# Antibody Fv edits against a bacterial DUF1653 domain-containing protein

Target, a DUF1653 domain-containing protein: MGEKKLGKYIHYKGNLYEIIAFGKHSENLEDMVIYKALYESEEFGKDMIWIRPEKNFFEMVEINGIKKARFTFLE

Starting Fv, numbered sequentially along each chain: VH: EVQLQQSGAELVRPGALVKLSCKASGFTSTKNVTHWVKQRPEQGLEWIGRIMSGSGKTIYDPKFQGKASITADTSSNTAYLQLSSLTSEDTAVYYCARSSPKGLNYVMAYWGQGTSVTVSS VL: DIQMTQSPASLSVSVGETVTITCRASENIDVYLAWYQQKQGKSPQLLVYAARVLLDGVPSRFSGSGSGTQYSLKINSLQSEDFGNYYCQHIHYDSPNTFGGGTKLEIK

The two are predicted to dock like this:
Amino acid sequence: MGEKKLGKYIHYKGNLYEIIAFGKHSENLEDMVIYKALYESEEFGKDMIWIRPEKNFFEMVEINGIKKARFTFLE
Amino acid sequence: EVQLQQSGAELVRPGALVKLSCKASGFTSTKNVTHWVKQRPEQGLEWIGRIMSGSGKTIYDPKFQGKASITADTSSNTAYLQLSSLTSEDTAVYYCARSSPKGLNYVMAYWGQGTSVTVSS
Amino acid sequence: DIQMTQSPASLSVSVGETVTITCRASENIDVYLAWYQQKQGKSPQLLVYAARVLLDGVPSRFSGSGSGTQYSLKINSLQSEDFGNYYCQHIHYDSPNTFGGGTKLEIK
């Protein structure tokens, strides 16, 4: 269980994001995280708004046999 | 293993034009951000500009507007720096640097070996 | 048009000492600051990004800190391989980027 808070996060691949809101999926009532990319990509442009389930945002992932947070709070 | 291989040293006359290259190998993505950096003898680092290779979108430091032109060829995974109207102030080592293809899309994680440009009068 | 003022310009210190290098931005640059090490005759190497995140493989004796307009790189218990030049950089995906003037770290 990660601490749920607005602010800047580092994805385990190193990119910066900012959680800007928490919400609910209107059909299935899943808790959702609304977050903004703090970078520019060829495919999605700059400052893309992303949405994913809160549970998934705060879970641990396994990378090369090592468990890491998917997103780590920065500030 | 990722590498940035830069073109060889240049000895050129004032007023000339030079085009430097930076070829990437070992990267899995054809889309990337490549930066160019100048370092005069015994001096610090100066950021020239960068290019997003797919779109061709560039940003330059205002001081290099009109001096530098950055281009890229995605088919050869090569970025170029063209310097025009060369003067003794352009004598420097020029580095290319590239963002990580798997994160850190805007920072300069990988560096080439540098290309020496000497402008002799 | 962001300017980065780095200090000191040089330091002469002994192995085992702790050093702090500072970097002041002309305006708020948030987390968009990186630190680099350049050894003589070599290309620069990234140490820190996002003001305080160490790149994998960088020794833990290095740390970055700061916010707003004031940032620092600290090296605890300096090792012989740490001598060289250090640069801060404002680096952002949608604006011109700027290096600080550099700090030469020399053995005493």

All structures and binding effects described here come from computation, not measurement.

## Step 1: heavy-chain H52, light-chain K93

With heavy-chain M to H at position 52 and light-chain Y to K at position 93, we'd expect much weaker binding than from the starting design, which remains the incumbent (the best design so far). M52 rests against target E40, S41 and E42, while Y93 contacts target L38, Y39, E40 and K46 and hydrogen-bonds to D47. The variant cannot be placed reliably, so its contacts are unknown.

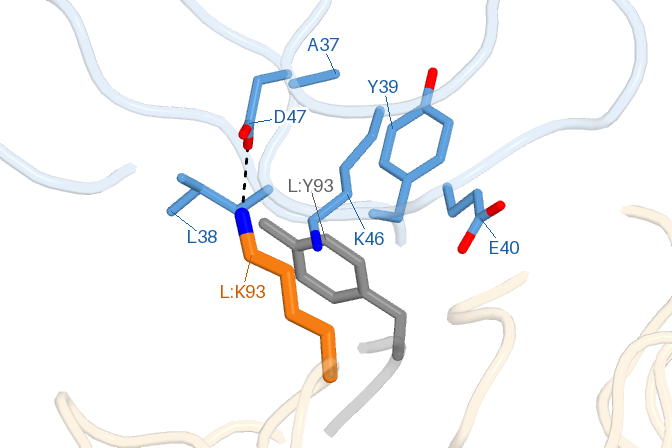
Light-chain Y to K at position 93 near target L38, Y39, K46 and D47, with the old side chain gray, the new orange and target residues blue. In every panel, a dashed line is a polar contact in that particular model; a bond that most other predictions lack is treated as absent in the text.

## Step 2: heavy-chain L52, light-chain S94

This step tries heavy-chain M to L at position 52 and light-chain D to S at position 94; predicted binding drops. Branched leucine keeps only target E40 among methionine's partners, and serine gives up a salt bridge to target K46. Either loss could matter.

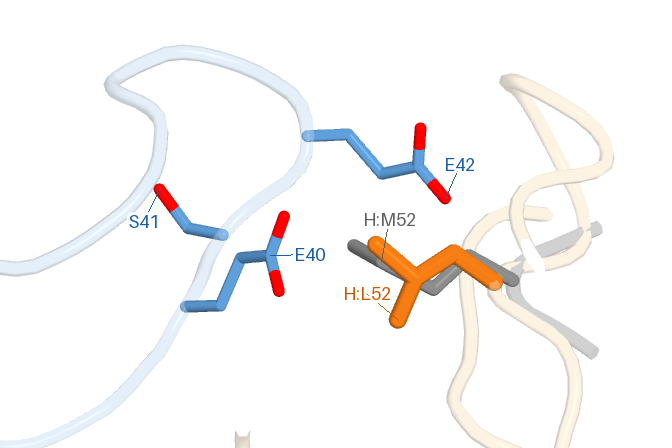
Heavy-chain M to L at position 52 near target E40, S41 and E42.

## Step 3: heavy-chain F52, light-chain Y53

Heavy-chain M to F at position 52 with light-chain V to Y at position 53 impairs modelled binding. F52 loses target S41. Y53 keeps target I10 and adds L74, but light-chain V31 leaves target K8 and E75, suggesting that the rings shift the fit.

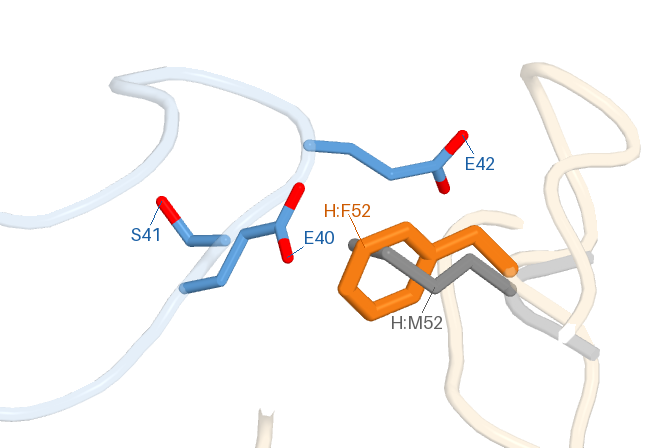
Heavy-chain M to F at position 52 near target E40, S41 and E42.

## Step 4: heavy-chain D101, light-chain F32

Should heavy-chain P to D at position 101 and light-chain Y to F at position 32 be made, recognition is predicted to improve. Y32 only grazes target L16 and L38, whereas F32 packs against both, plausibly because a ring without a hydroxyl suits these leucines. Position 101 makes no lasting contact either way, but may influence CDR-H3, where Y106 gains target Y39. Both edits carry forward.

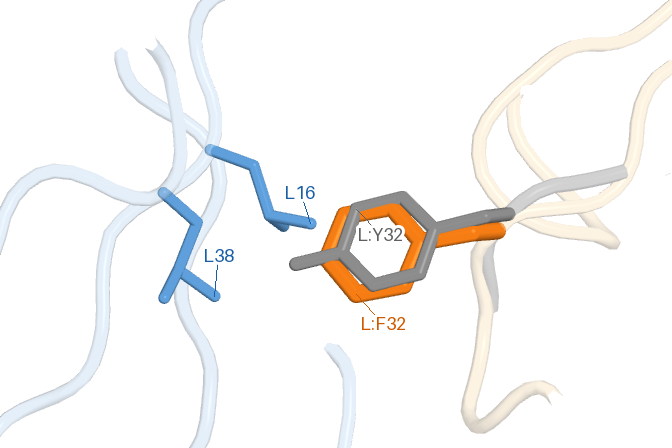
Light-chain Y to F at position 32 near target L16 and L38.

## Step 5: heavy-chain T53, light-chain S30

Heavy-chain S to T at position 53 and light-chain D to S at position 30 leave the predicted hold tighter. In CDR-L1, D30 forms a salt bridge with target K8 but lies near the like-charged E75. Neutral serine hydrogen-bonds to both, probably relieving repulsion. Position 53 still just brushes target E42. Both edits join the incumbent.

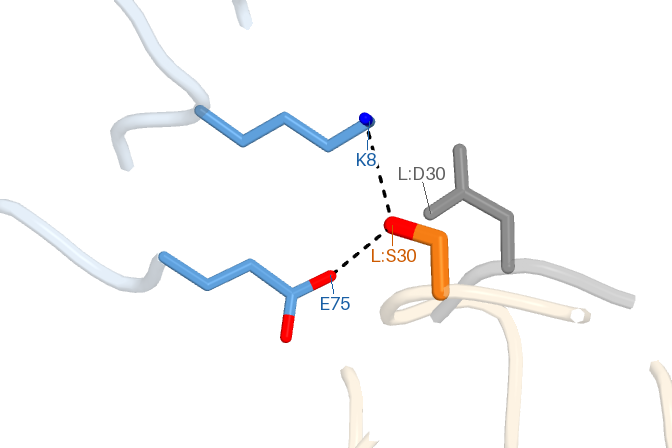
Light-chain D to S at position 30 near target K8 and E75.

## Step 6: heavy-chain K53, light-chain L52

Swap in heavy-chain T to K at position 53 and light-chain R to L at position 52, and the Fv ends up a weaker predicted binder. R52 packs against target L74, hydrogen-bonds to its backbone and pairs with E75. Leucine retains only a glancing L74 contact, the likelier cause, since position 53 stays marginal.

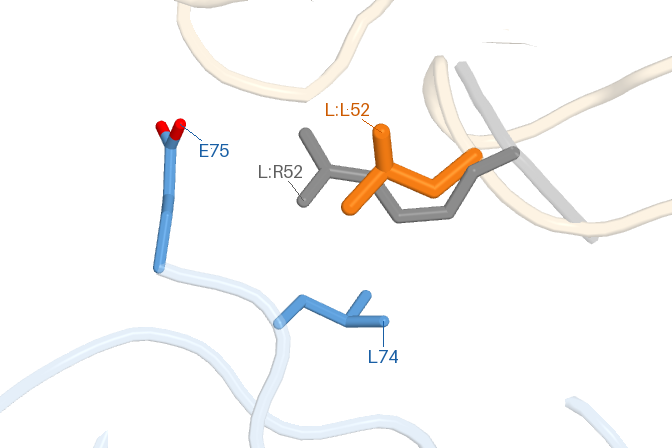
Light-chain R to L at position 52 near target L74 and E75.

## Step 7: heavy-chain K54, light-chain N30, K31, T49

For heavy-chain G to K at position 54 with light-chain S to N at position 30, V to K at position 31 and Y to T at position 49, we'd expect much weaker binding. K54 adds packing against target E42, but N30 loses serine's hydrogen bonds and T49 loses target I10. Light-chain K31 gains a salt bridge to target E75 as light-chain R52 loses its own, suggesting competition.

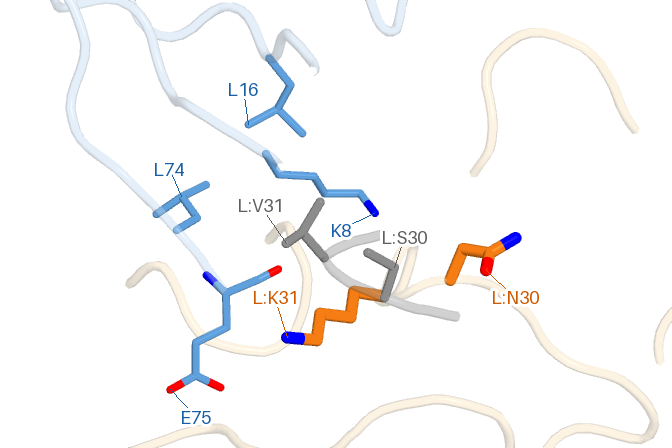
Light-chain V to K at position 31 and S to N at position 30 near target K8 and E75.

## Step 8: heavy-chain H55, D99, E102, K105

The heavy-chain edits are S to H at position 55, S to D at position 99, K to E at position 102 and N to K at position 105; computed binding rises. Reversing the charge at 102 creates a salt bridge with target K13, a plausible contributor. K105 packs against target N15 and Y39, H55 adds hydrogen bonds to target E42, and D99 has no stable partner. All four carry forward, their contributions unresolved.

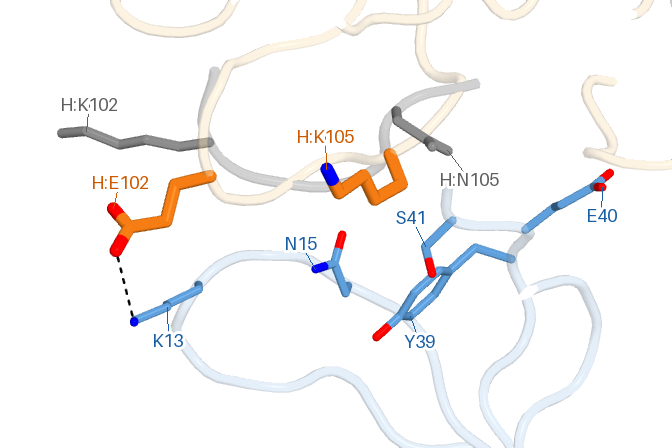
Heavy-chain N to K at position 105 and K to E at position 102 near target K13, N15 and Y39.

## Step 9: heavy-chain Y31, Q104, light-chain N52, E93

Given heavy-chain K to Y at position 31 and L to Q at position 104, plus light-chain R to N at position 52 and Y to E at position 93, predicted recognition deteriorates sharply. All four original residues contact the target, Y93 most broadly. No dependable complex emerges to show which replacement matters.

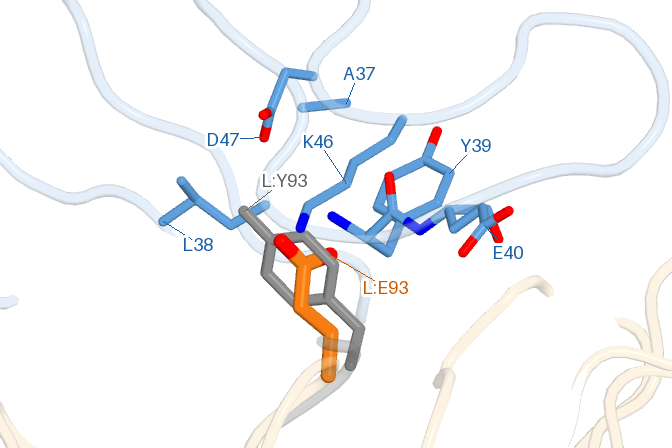
Light-chain Y to E at position 93 near target L38, Y39, K46 and D47.

## Step 10: heavy-chain Y29, S55

Heavy-chain S to Y at position 29 and H to S at position 55 leave the modelled hold about as it was. Position 29 stays off the target. S55 keeps only the bond from its backbone to target E42, so histidine's extra contacts appear dispensable. The incumbent stands.

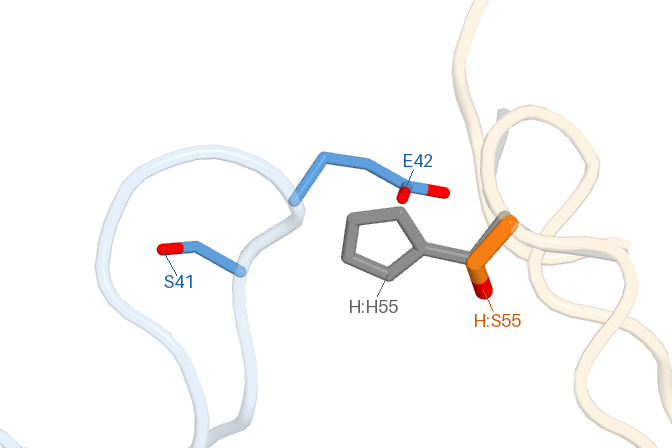
Heavy-chain H to S at position 55 near target S41 and E42.

## Step 11: heavy-chain F32, Y50, light-chain R30, L32

Swap in heavy-chain N to F at position 32 and R to Y at position 50, with light-chain S to R at position 30 and F to L at position 32, and expected binding ends up far weaker. R30 trades serine's hydrogen bonds for a positive charge beside target K8, and L32 loses target L38. Both heavy-chain positions contact little before or after, though indirect effects are possible.

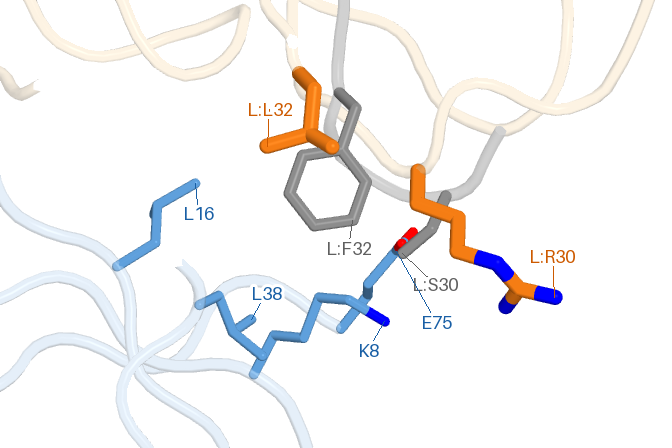
Light-chain S to R at position 30 and F to L at position 32 near target K8, L16 and L38.

## Step 12: heavy-chain R103, P106, light-chain G52, S94

From heavy-chain G to R at position 103 and Y to P at position 106, with light-chain R to G at position 52 and D to S at position 94, we'd expect far weaker binding. R103 approaches the like-charged target K13, whose salt bridge with heavy-chain E102 disappears. P106 exchanges target Y39 for L16, and the light-chain edits remove salt bridges to target E75 and K46.

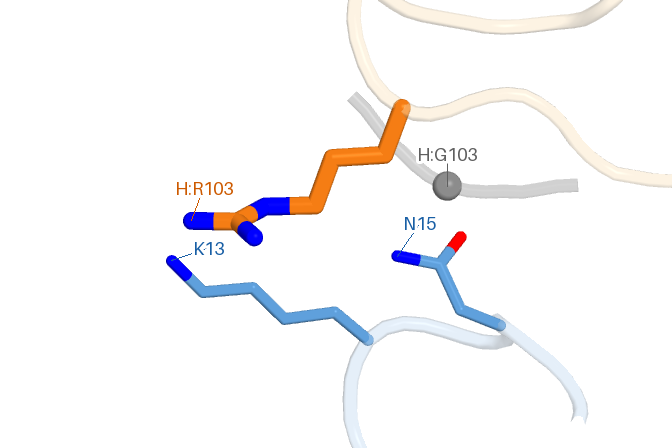
Heavy-chain G to R at position 103 near target K13 and N15, with the old binder overlaid on the new pose.

## Step 13: heavy-chain S104, light-chain F31, V32, N52

This step combines heavy-chain L to S at position 104 with light-chain V to F at position 31, F to V at position 32 and R to N at position 52; modelled binding drops steeply. S104 still touches target G14, but F31 loses target K8 and E75, small V32 scarcely reaches target L16, and N52 disengages.

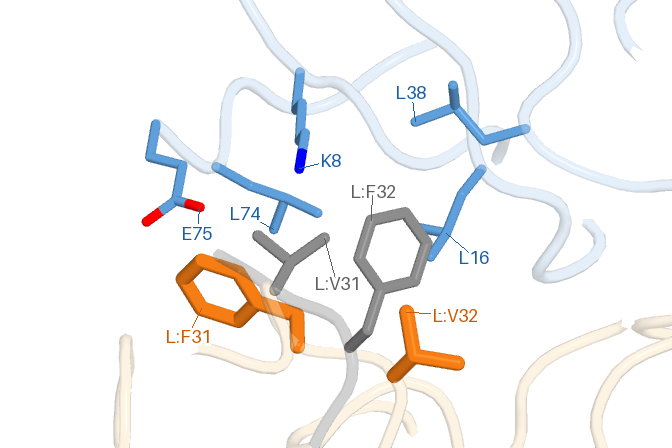
Light-chain V to F at position 31 and F to V at position 32 near target L16, L38 and L74.

## Step 14: heavy-chain N105, light-chain E30

Heavy-chain K to N at position 105 with light-chain S to E at position 30 impairs predicted binding. N105 stops packing against target N15, and heavy-chain E102 loses its salt bridge. E30 pairs with target K8 but forfeits serine's hydrogen bonds, again suggesting that an acid suits this site less well.

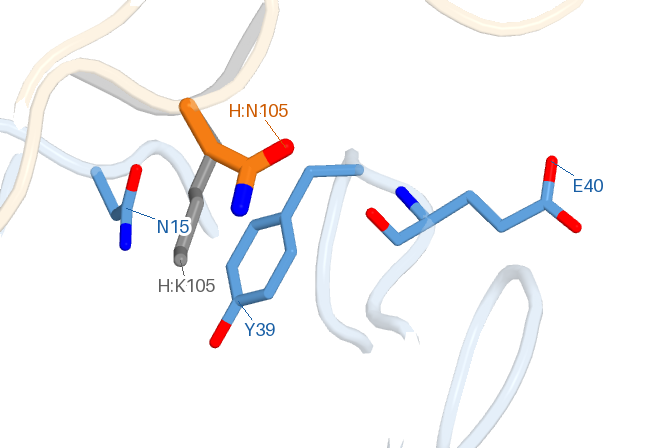
Heavy-chain K to N at position 105 near target N15 and Y39.

## Step 15: heavy-chain Y29, Q109

Should heavy-chain S to Y at position 29 and A to Q at position 109 be made, recognition is expected to deteriorate. Neither position engages the target, so direct contacts offer no explanation. Since Y29 appears tolerated in step 10, Q109 may reshape CDR-H3, where E102 loses its salt bridge.

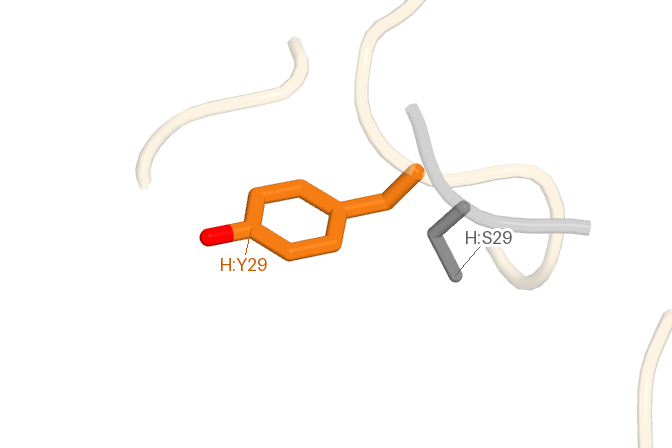
Heavy-chain S to Y at position 29, with no target residue close enough to draw.

## Step 16: heavy-chain Y102, light-chain Y31

Heavy-chain E to Y at position 102 and light-chain V to Y at position 31 leave the computed hold much looser. Y102 cannot form the salt bridge to target K13. Bulky Y31 loses target K8 and hydrogen-bonds to the L74 backbone, apparently at the expense of light-chain R52.

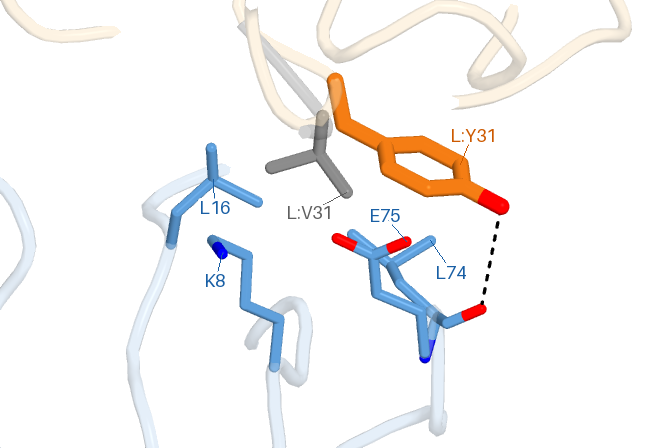
Light-chain V to Y at position 31 near target K8, L74 and E75.

## Step 17: heavy-chain E53, L106

Swap in heavy-chain T to E at position 53 and Y to L at position 106, and the Fv becomes a much weaker predicted binder. L106 loses the aromatic packing against target Y39. E53 only skims target E42, but may be repelled by that acidic loop.

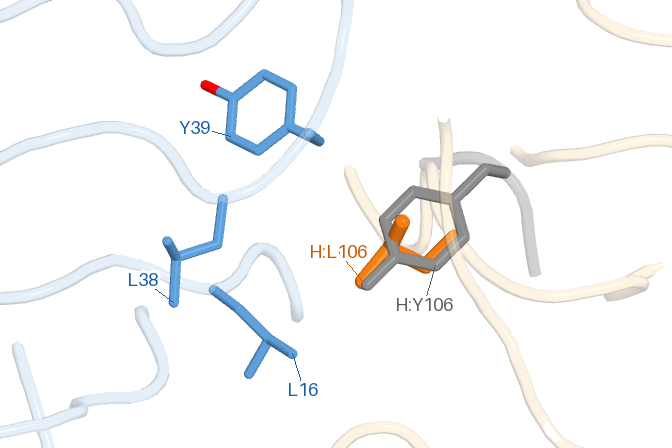
Heavy-chain Y to L at position 106 near target L16, L38 and Y39.

## Final design and target preferences

The best design is the step 8 incumbent, which carries the edits of steps 4, 5 and 8. It is confidently modelled and predicted to bind far better than the start.

Final sequence: VH: EVQLQQSGAELVRPGALVKLSCKASGFTSTKNVTHWVKQRPEQGLEWIGRIMTGHGKTIYDPKFQGKASITADTSSNTAYLQLSSLTSEDTAVYYCARDSDEGLKYVMAYWGQGTSVTVSS VL: DIQMTQSPASLSVSVGETVTITCRASENISVFLAWYQQKQGKSPQLLVYAARVLLDGVPSRFSGSGSGTQYSLKINSLQSEDFGNYYCQHIHYDSPNTFGGGTKLEIK

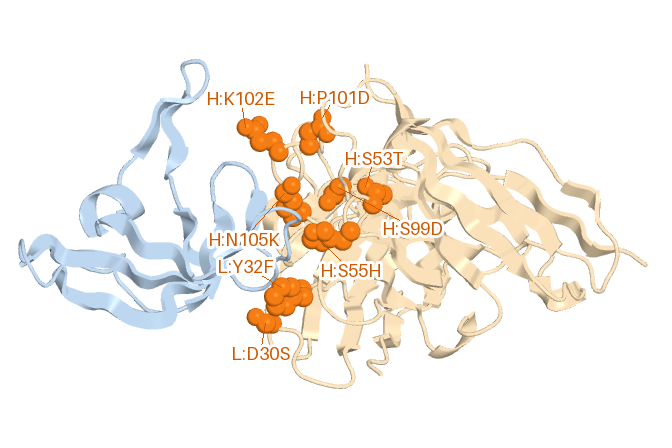
The final complex, with the target pale blue, the binder pale orange and changed side chains as orange spheres.

Because edits come in groups, single-position preferences remain inferences. On the light-chain side, the predictions favor small, neutral S30 and compact V31 beside target K8 and E75, and aromatic F32 against target L16 and L38. They also favor cationic R52 for target E75, aromatic Y93 across target L38, Y39 and D47, and acidic D94 for target K46.

On the heavy-chain side, they favor flexible M52 along target E40 to E42, acidic E102 opposite target K13, long K105 against target N15, and aromatic Y106 against target Y39. Position 55 appears to accept histidine or serine.

The predictions disfavor charge at light-chain 30, bulk at light-chain 31, removal of light-chain R52 or Y93, and positive charge beside target K13.